Side-chain swaps in a minibinder against bacterial ribosomal protein uL23

The surface that the binder covered on the bacterial large ribosomal subunit protein uL23 spanned helix, strand and loop, and combined nonpolar side chains with scattered charges. All structures and binding outcomes described here were predicted by computation, and none was measured.

Target sequence: MNKFDVIIKPLVTEKSMAEMENNKYTFQVAKNATKPEIKSAVEEIFNVKVEKVTTMNVRGKKKRQGATFGFTPSWKKAIVKLKEGSNTIEFFDSIQ

Starting 63-residue minibinder: SEEEAKKLLNKIIEIAEKYAESKIKKFLKAIAEYLFKLADRVGKDEAIEYLKDFLSVLERRFQ

At the start, the binder's second helix lay against target residues including Phe4, Pro10, Tyr25 and Phe46, while its third helix ran past target Lys9, Val12 and Met17. Each trial applied swaps chosen by a script to the best design so far, called the working design, and was judged against it.

In trial 1, the predicted grip of the F27Y variant on the target neither tightened nor loosened appreciably. Binder Phe27, in the second helix, rested against target Met20, Tyr25 and Ile89, and tyrosine kept the same neighbours. The added hydroxyl apparently found nothing useful to do, and phenylalanine stayed.

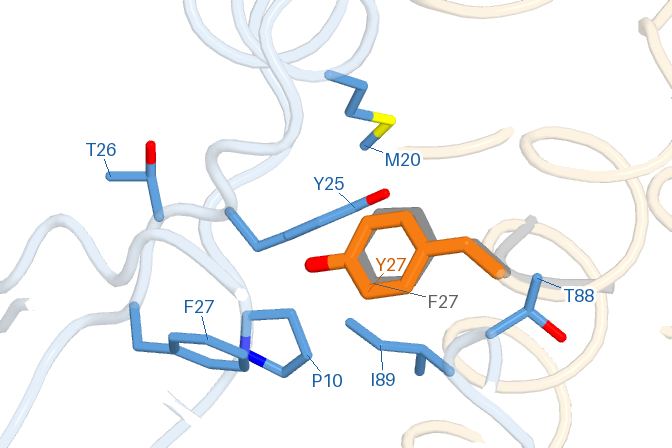
F27Y among target Met20, Tyr25 and Ile89, with the old side chain in gray, the new one in orange and target residues in blue. Here and below, any dashes link polar atoms that lie close in one sampled model; only those that persist from model to model count as bonds in the text.

For trial 2, our model estimated that V57I with L58A greatly diminished binding. In the third helix, binder Val57 had covered target Val12 and Thr13, and binder Leu58 had met target Met17. The variant could not be placed reliably and was discarded. Alanine may have removed needed nonpolar surface, or isoleucine may have crowded its site, but the effects could not be separated.

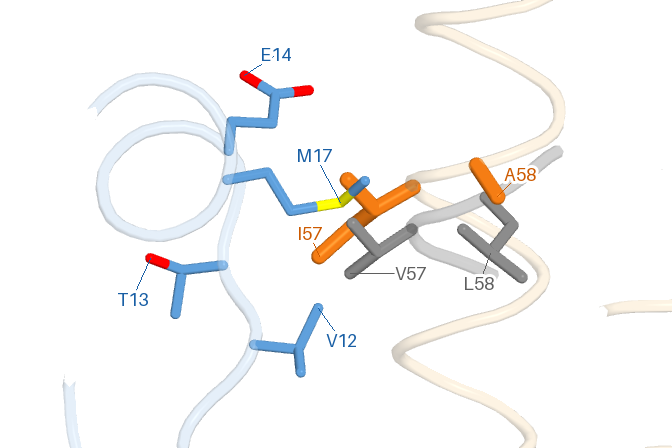
V57I and L58A beside target Val12, Thr13, Glu14 and Met17.

Trial 3 examined Y34V with R60K, and predicted binding was diminished by the pair. Binder Tyr34, in the second helix, had nestled among target Phe4, Pro10, Ile45, Phe46 and Phe91 and hydrogen-bonded to the Ile7 backbone. Binder Arg60, in the third, had formed a salt bridge with target Glu14. No dependable arrangement emerged for the variant, which was rejected. Losing so well-connected a ring was a plausible cause, although the lysine may have contributed.

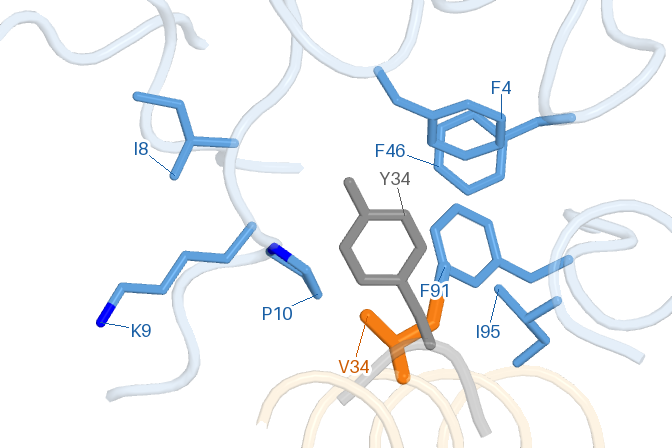
Y34V with target Phe4, Pro10, Phe46 and Phe91.

In trial 4, the modelled grip of the R61Y variant stayed about the same. Binder Arg61, in the third helix, lay on target Met17 and paired with the charge of target Glu21. Tyrosine kept only the methionine contact, suggesting that the salt bridge was worth little or that the ring made up for it. Arginine was retained.

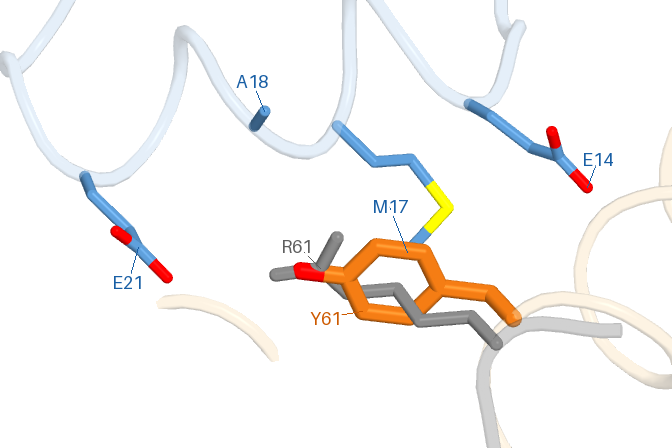
R61Y near target Met17, Ala18 and Glu21.

Our model estimated that Y34F with F62Y, in trial 5, boosted binding. Binder Phe34 gave up the hydrogen bond to target Ile7 and settled against target Phe4, Ile8, Lys9, Pro10, Ile45 and Phe91. In the third helix, binder Tyr62 only grazed target Met17, on which phenylalanine had rested. Elsewhere, binder Phe27 gained contact with the target's Phe27 and Phe46, and binder Lys26 traded packing against target Glu90 for Ile89. The second helix may have seated better on nonpolar surface, but neither swap could be credited alone. Both entered the working design.

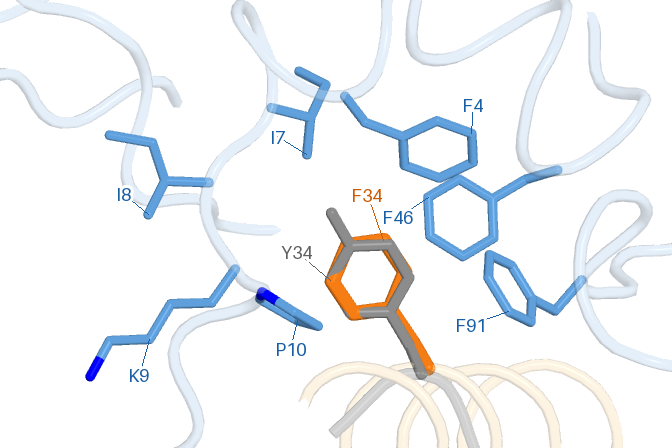
Y34F among target Phe4, Ile7, Ile8, Lys9 and Pro10.

Trial 6 examined L58I with R60E, and computed binding was reduced. Isoleucine preserved the contact of binder position 58 with target Met17. Binder Arg60 by now only brushed target Glu14, but glutamate put a negative charge beside that acid. Binder Phe27 and Lys26 also lost their newly gained contacts. Repulsion was a likely contributor, though an effect of the branched isoleucine could not be excluded, and the pair was dropped.

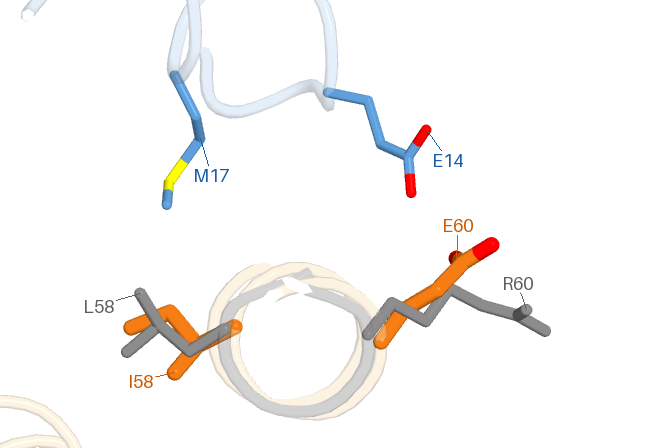
L58I and R60E next to target Glu14 and Met17.

In trial 7, the predicted grip of the L35Y variant tightened. Binder Leu35, in the second helix, had scarcely reached target Pro10. Tyrosine lay against target Pro10 and Val12 and hydrogen-bonded to the Pro10 backbone, while binder Tyr50 gained a hydrogen bond to target Lys9. The longer side chain appeared to suit a site offering both nonpolar surface for its ring and a backbone partner for its hydroxyl. The swap was carried forward.

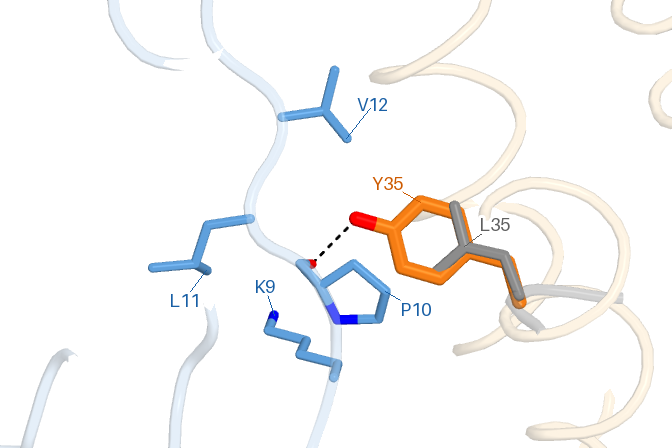
L35Y alongside target Lys9, Pro10, Leu11 and Val12.

For trial 8, our model estimated that F27M strengthened binding. The binder's phenylalanine had touched target Tyr25, Phe27 and Phe46. Methionine kept target Tyr25 and Phe46 and reached Leu82 in place of Phe27, although binder Ile31 lost contact with target Val12. A flexible, unbranched chain could probably follow this hydrophobic recess more closely than a rigid ring. Met27 joined the working design.

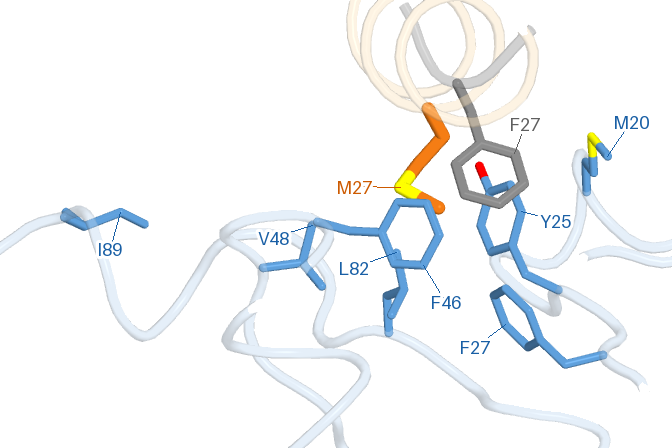
F27M with target Tyr25, Phe27, Phe46 and Leu82.

Trial 9 examined A30K, and predicted binding was essentially unaffected by it. Binder Ala30, in the second helix, sat against target Phe46, as did lysine. The longer side chain formed no salt bridge, so its charge seemed to be tolerated without being used. Alanine remained.

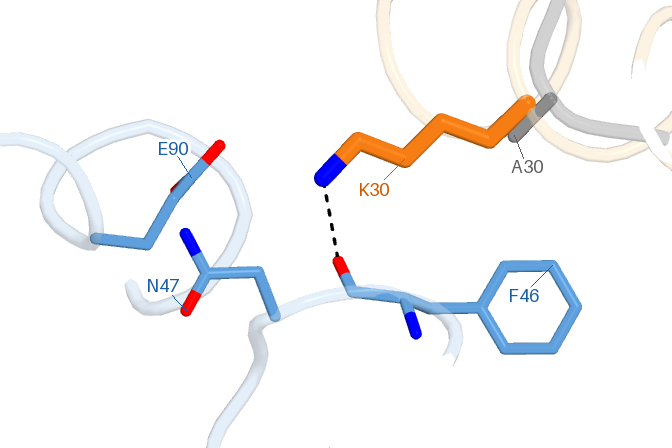
A30K near target Phe46, Asn47 and Glu90.

In trial 10, the computed grip of the Y50F variant was about as firm as before. Binder Tyr50, in the third helix, both leaned on target Lys9 and hydrogen-bonded to it. Phenylalanine kept the packing without the bond, which implied that the bond added little, as is common where water can compete. The working design kept tyrosine.

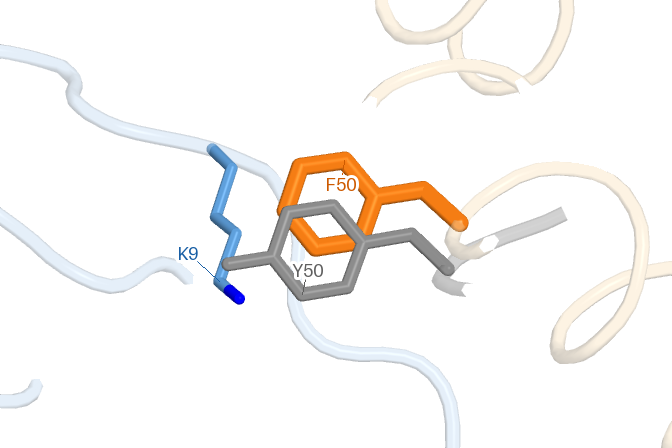
Y50F beside target Lys9.

Our model estimated that I31W with R41H, in trial 11, sharply diminished binding. Both positions lay in the second helix. Binder Ile31 had touched target Pro10, and tryptophan spread further onto target Val12, Met20, Tyr25 and Phe46. However, binder Met27 lost target Phe46 and Leu82, and binder Ile24 lost target Met20. Histidine at binder position 41 stayed on target Phe4 but replaced the salt bridge to Asp5 with a hydrogen bond. The bulky ring may have displaced its neighbours, the lost charge pairing may have mattered, or both. Neither swap was kept.

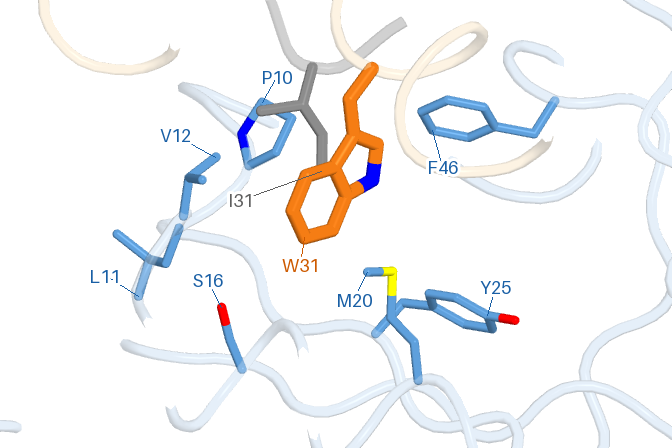
I31W among target Pro10, Val12, Met20, Tyr25 and Phe46.

Trial 12 examined the reversion F34Y, and modelled binding was little changed by it. Tyrosine regained its hydrogen bond to the target Ile7 backbone but gave up the packing that phenylalanine made along target Ile7, Ile8 and Lys9. The exchange appeared even, and binder Phe34 stayed. This cautioned against attributing the gain in trial 5 to Y34F alone, although the surrounding design had since changed.

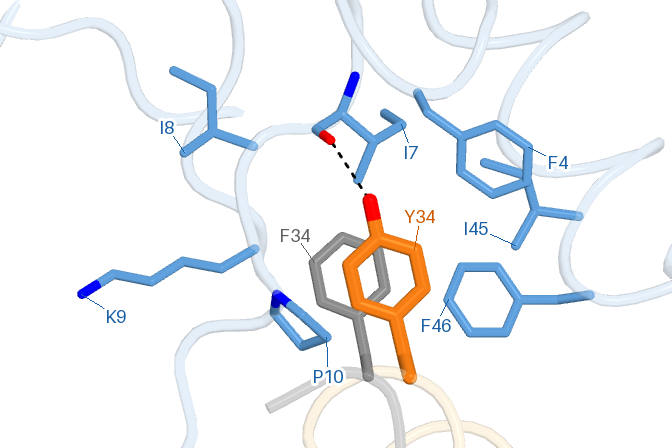
F34Y with target Phe4, Ile7, Ile8, Lys9 and Pro10.

In trial 13, the predicted grip of the M27V variant loosened. Valine touched target Met20 and Tyr25 but no longer reached Phe46 or Leu82. Binder Ala30 shifted from target Phe46 to Ile89, binder Phe34 lost target Ile7, and binder Ile31 regained target Val12. The short, branched side chain probably underfilled a recess that the aromatic rings had occupied adequately and methionine better. The swap was rejected.

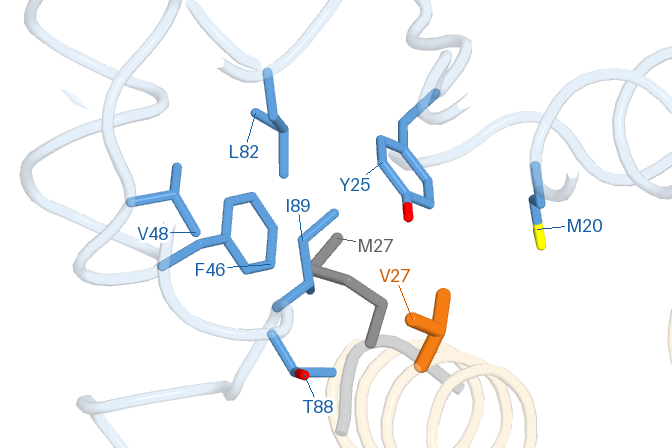
M27V near target Met20, Tyr25, Phe46 and Leu82.

For trial 14, our model estimated that E33L did not noticeably change binding. Binder Glu33, in the second helix, had no consistent partner, whereas leucine met target Phe91 and Phe92. These new contacts did not explain the flat result, though residues so near the end of the target chain may offer little firm support. Glutamate was left in place.

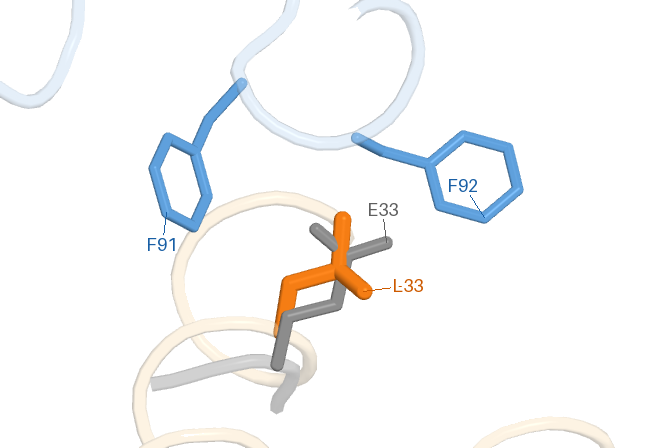
E33L next to target Phe91 and Phe92.

Trial 15 examined Y50W, and predicted binding was weakened by it. Tryptophan still lay on target Lys9 but lacked the hydrogen bond made by tyrosine. Since phenylalanine had shed that bond without penalty, the size or shape of the double ring was the likelier problem, although the contacts did not show how. The swap was not adopted.

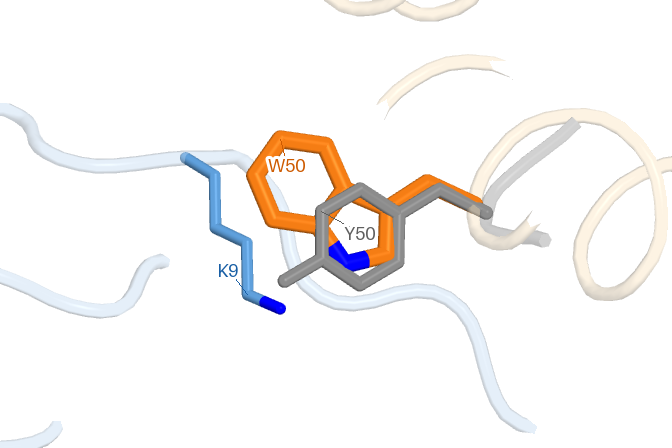
Y50W beside target Lys9.

In trial 16, the modelled grip of the L38K variant slackened. Binder Leu38, in the second helix, had made only glancing contact with target Ile8 and Lys9. Lysine added a hydrogen bond to the target Ile8 backbone, and binder Lys26 picked up target Thr88, so the contacts alone did not account for the decline. A positive charge near target Lys9, or the loss of leucine's packing within the binder, may have outweighed the new bond. Leucine stayed.

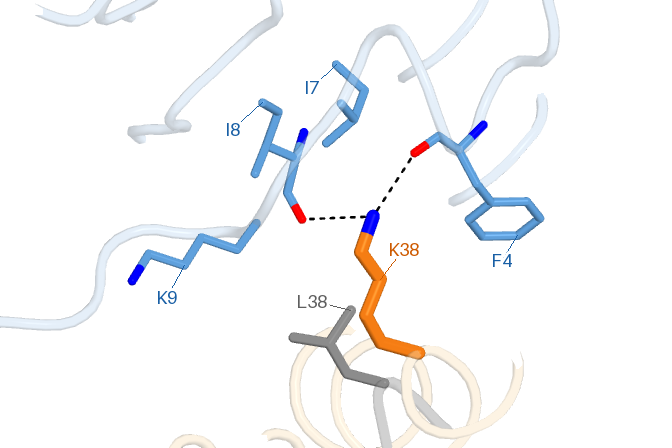
L38K with target Phe4, Ile7, Ile8 and Lys9.

Our model estimated that K23T with F34W, in trial 17, diminished binding. Binder position 23, in a loop, was marginal before and after, skimming target Asn23 and Tyr25 as lysine, and Tyr25 and Thr88 as threonine. Tryptophan at binder position 34 kept much of the phenylalanine's surroundings and reached target Ile95, but lost target Phe4 and Ile8. The larger ring may have fitted less well, though it was not tested alone. Both swaps were set aside.

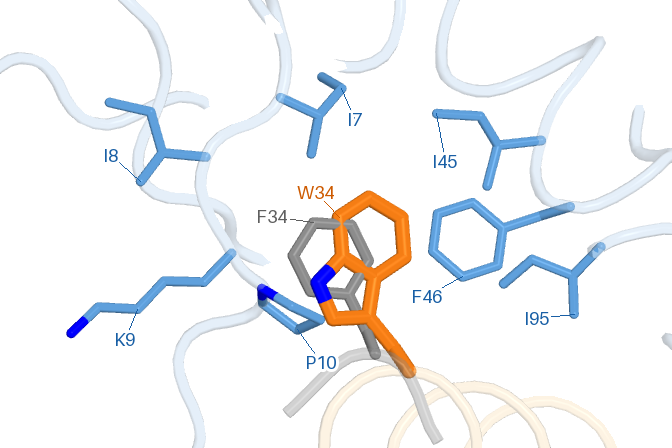
F34W among target Ile7, Lys9, Pro10, Ile45, Phe46 and Ile95.

Trial 18 examined R61W, and computed binding was enhanced by it. Tryptophan gave up the arginine's salt bridge to target Glu21, kept target Met17 and extended onto Ala18, while binder Tyr62 came to rest on target Met17. Tyrosine at position 61 had neither reached that alanine nor helped, so broader coverage of this target helix was a reasonable explanation. Trp61 entered the working design.

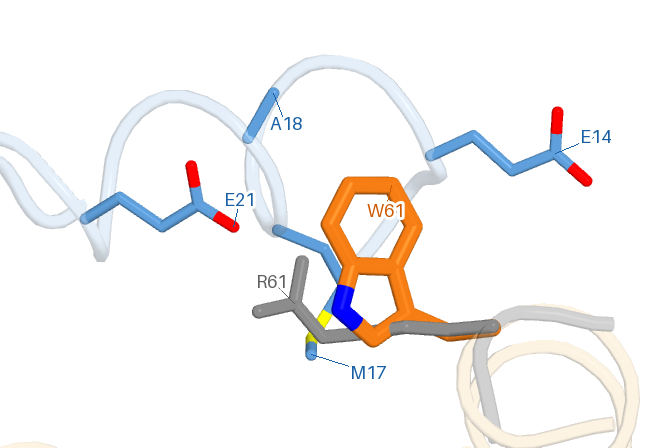
R61W near target Glu14, Met17, Ala18 and Glu21.

In trial 19, the predicted grip of the F54H variant loosened greatly. Binder Phe54, in the third helix, had covered target Val12, and with histidine the model found no convincing way to seat the binder. A smaller, more polar ring was presumably a poor partner for valine and may also have disturbed the binder's own packing. The swap was discarded.

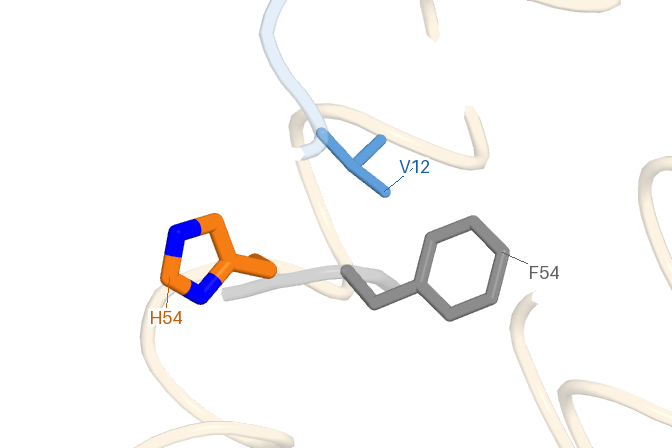
F54H beside target Val12, with the variant laid onto the earlier design's pose.

The best design overall was the one produced in trial 18, which carried F27M, Y34F, L35Y, R61W and F62Y. It was predicted to bind far better than the starting design, and its interface was modelled with confidence.

Final sequence: SEEEAKKLLNKIIEIAEKYAESKIKKMLKAIAEFYFKLADRVGKDEAIEYLKDFLSVLERWYQ

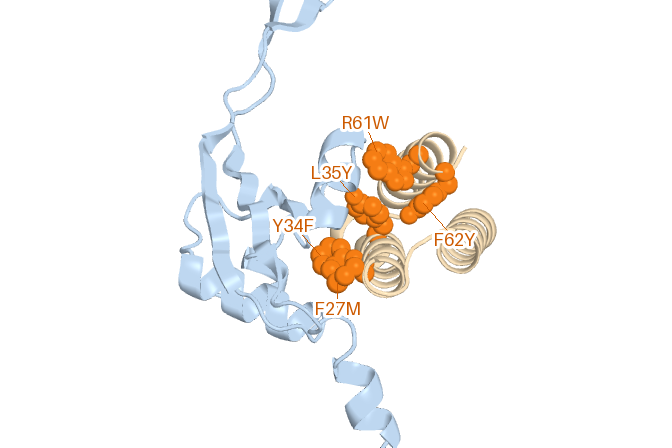
The whole final complex, with the target in pale blue, the binder in pale orange and side chains that differ from the start as orange spheres.

Taken together, the predictions favored nonpolar side chains matched in size to each site. On the binder's second helix, these were a long, flexible methionine at position 27 for target Tyr25, Phe46 and Leu82, phenylalanine or tyrosine at 34 for the patch around target Phe4, Pro10 and Ile45, and tyrosine at 35 to cover target Val12 and bond to the Pro10 backbone. On the third helix, they were phenylalanine or tyrosine at 50 against target Lys9, phenylalanine at 54 on target Val12, and tryptophan at 61 across target Met17 and Ala18. Binder Ile31, Val57 and Leu58 also seemed worth keeping, as did Arg41 and Arg60 opposite target Asp5 and Glu14, though that evidence came only from paired swaps.

The predictions disfavored a short, branched residue at binder position 27, lysine at 38, tryptophan at 50 and histidine at 54. With less certainty, they argued against tryptophan at 31 or 34, a small side chain at 34 or 58, and an acid facing target Glu14. An extra hydrogen bond or contact did not by itself improve predicted binding, and the favored swaps were those that appeared to fill nearby nonpolar space while leaving the main contacts in place.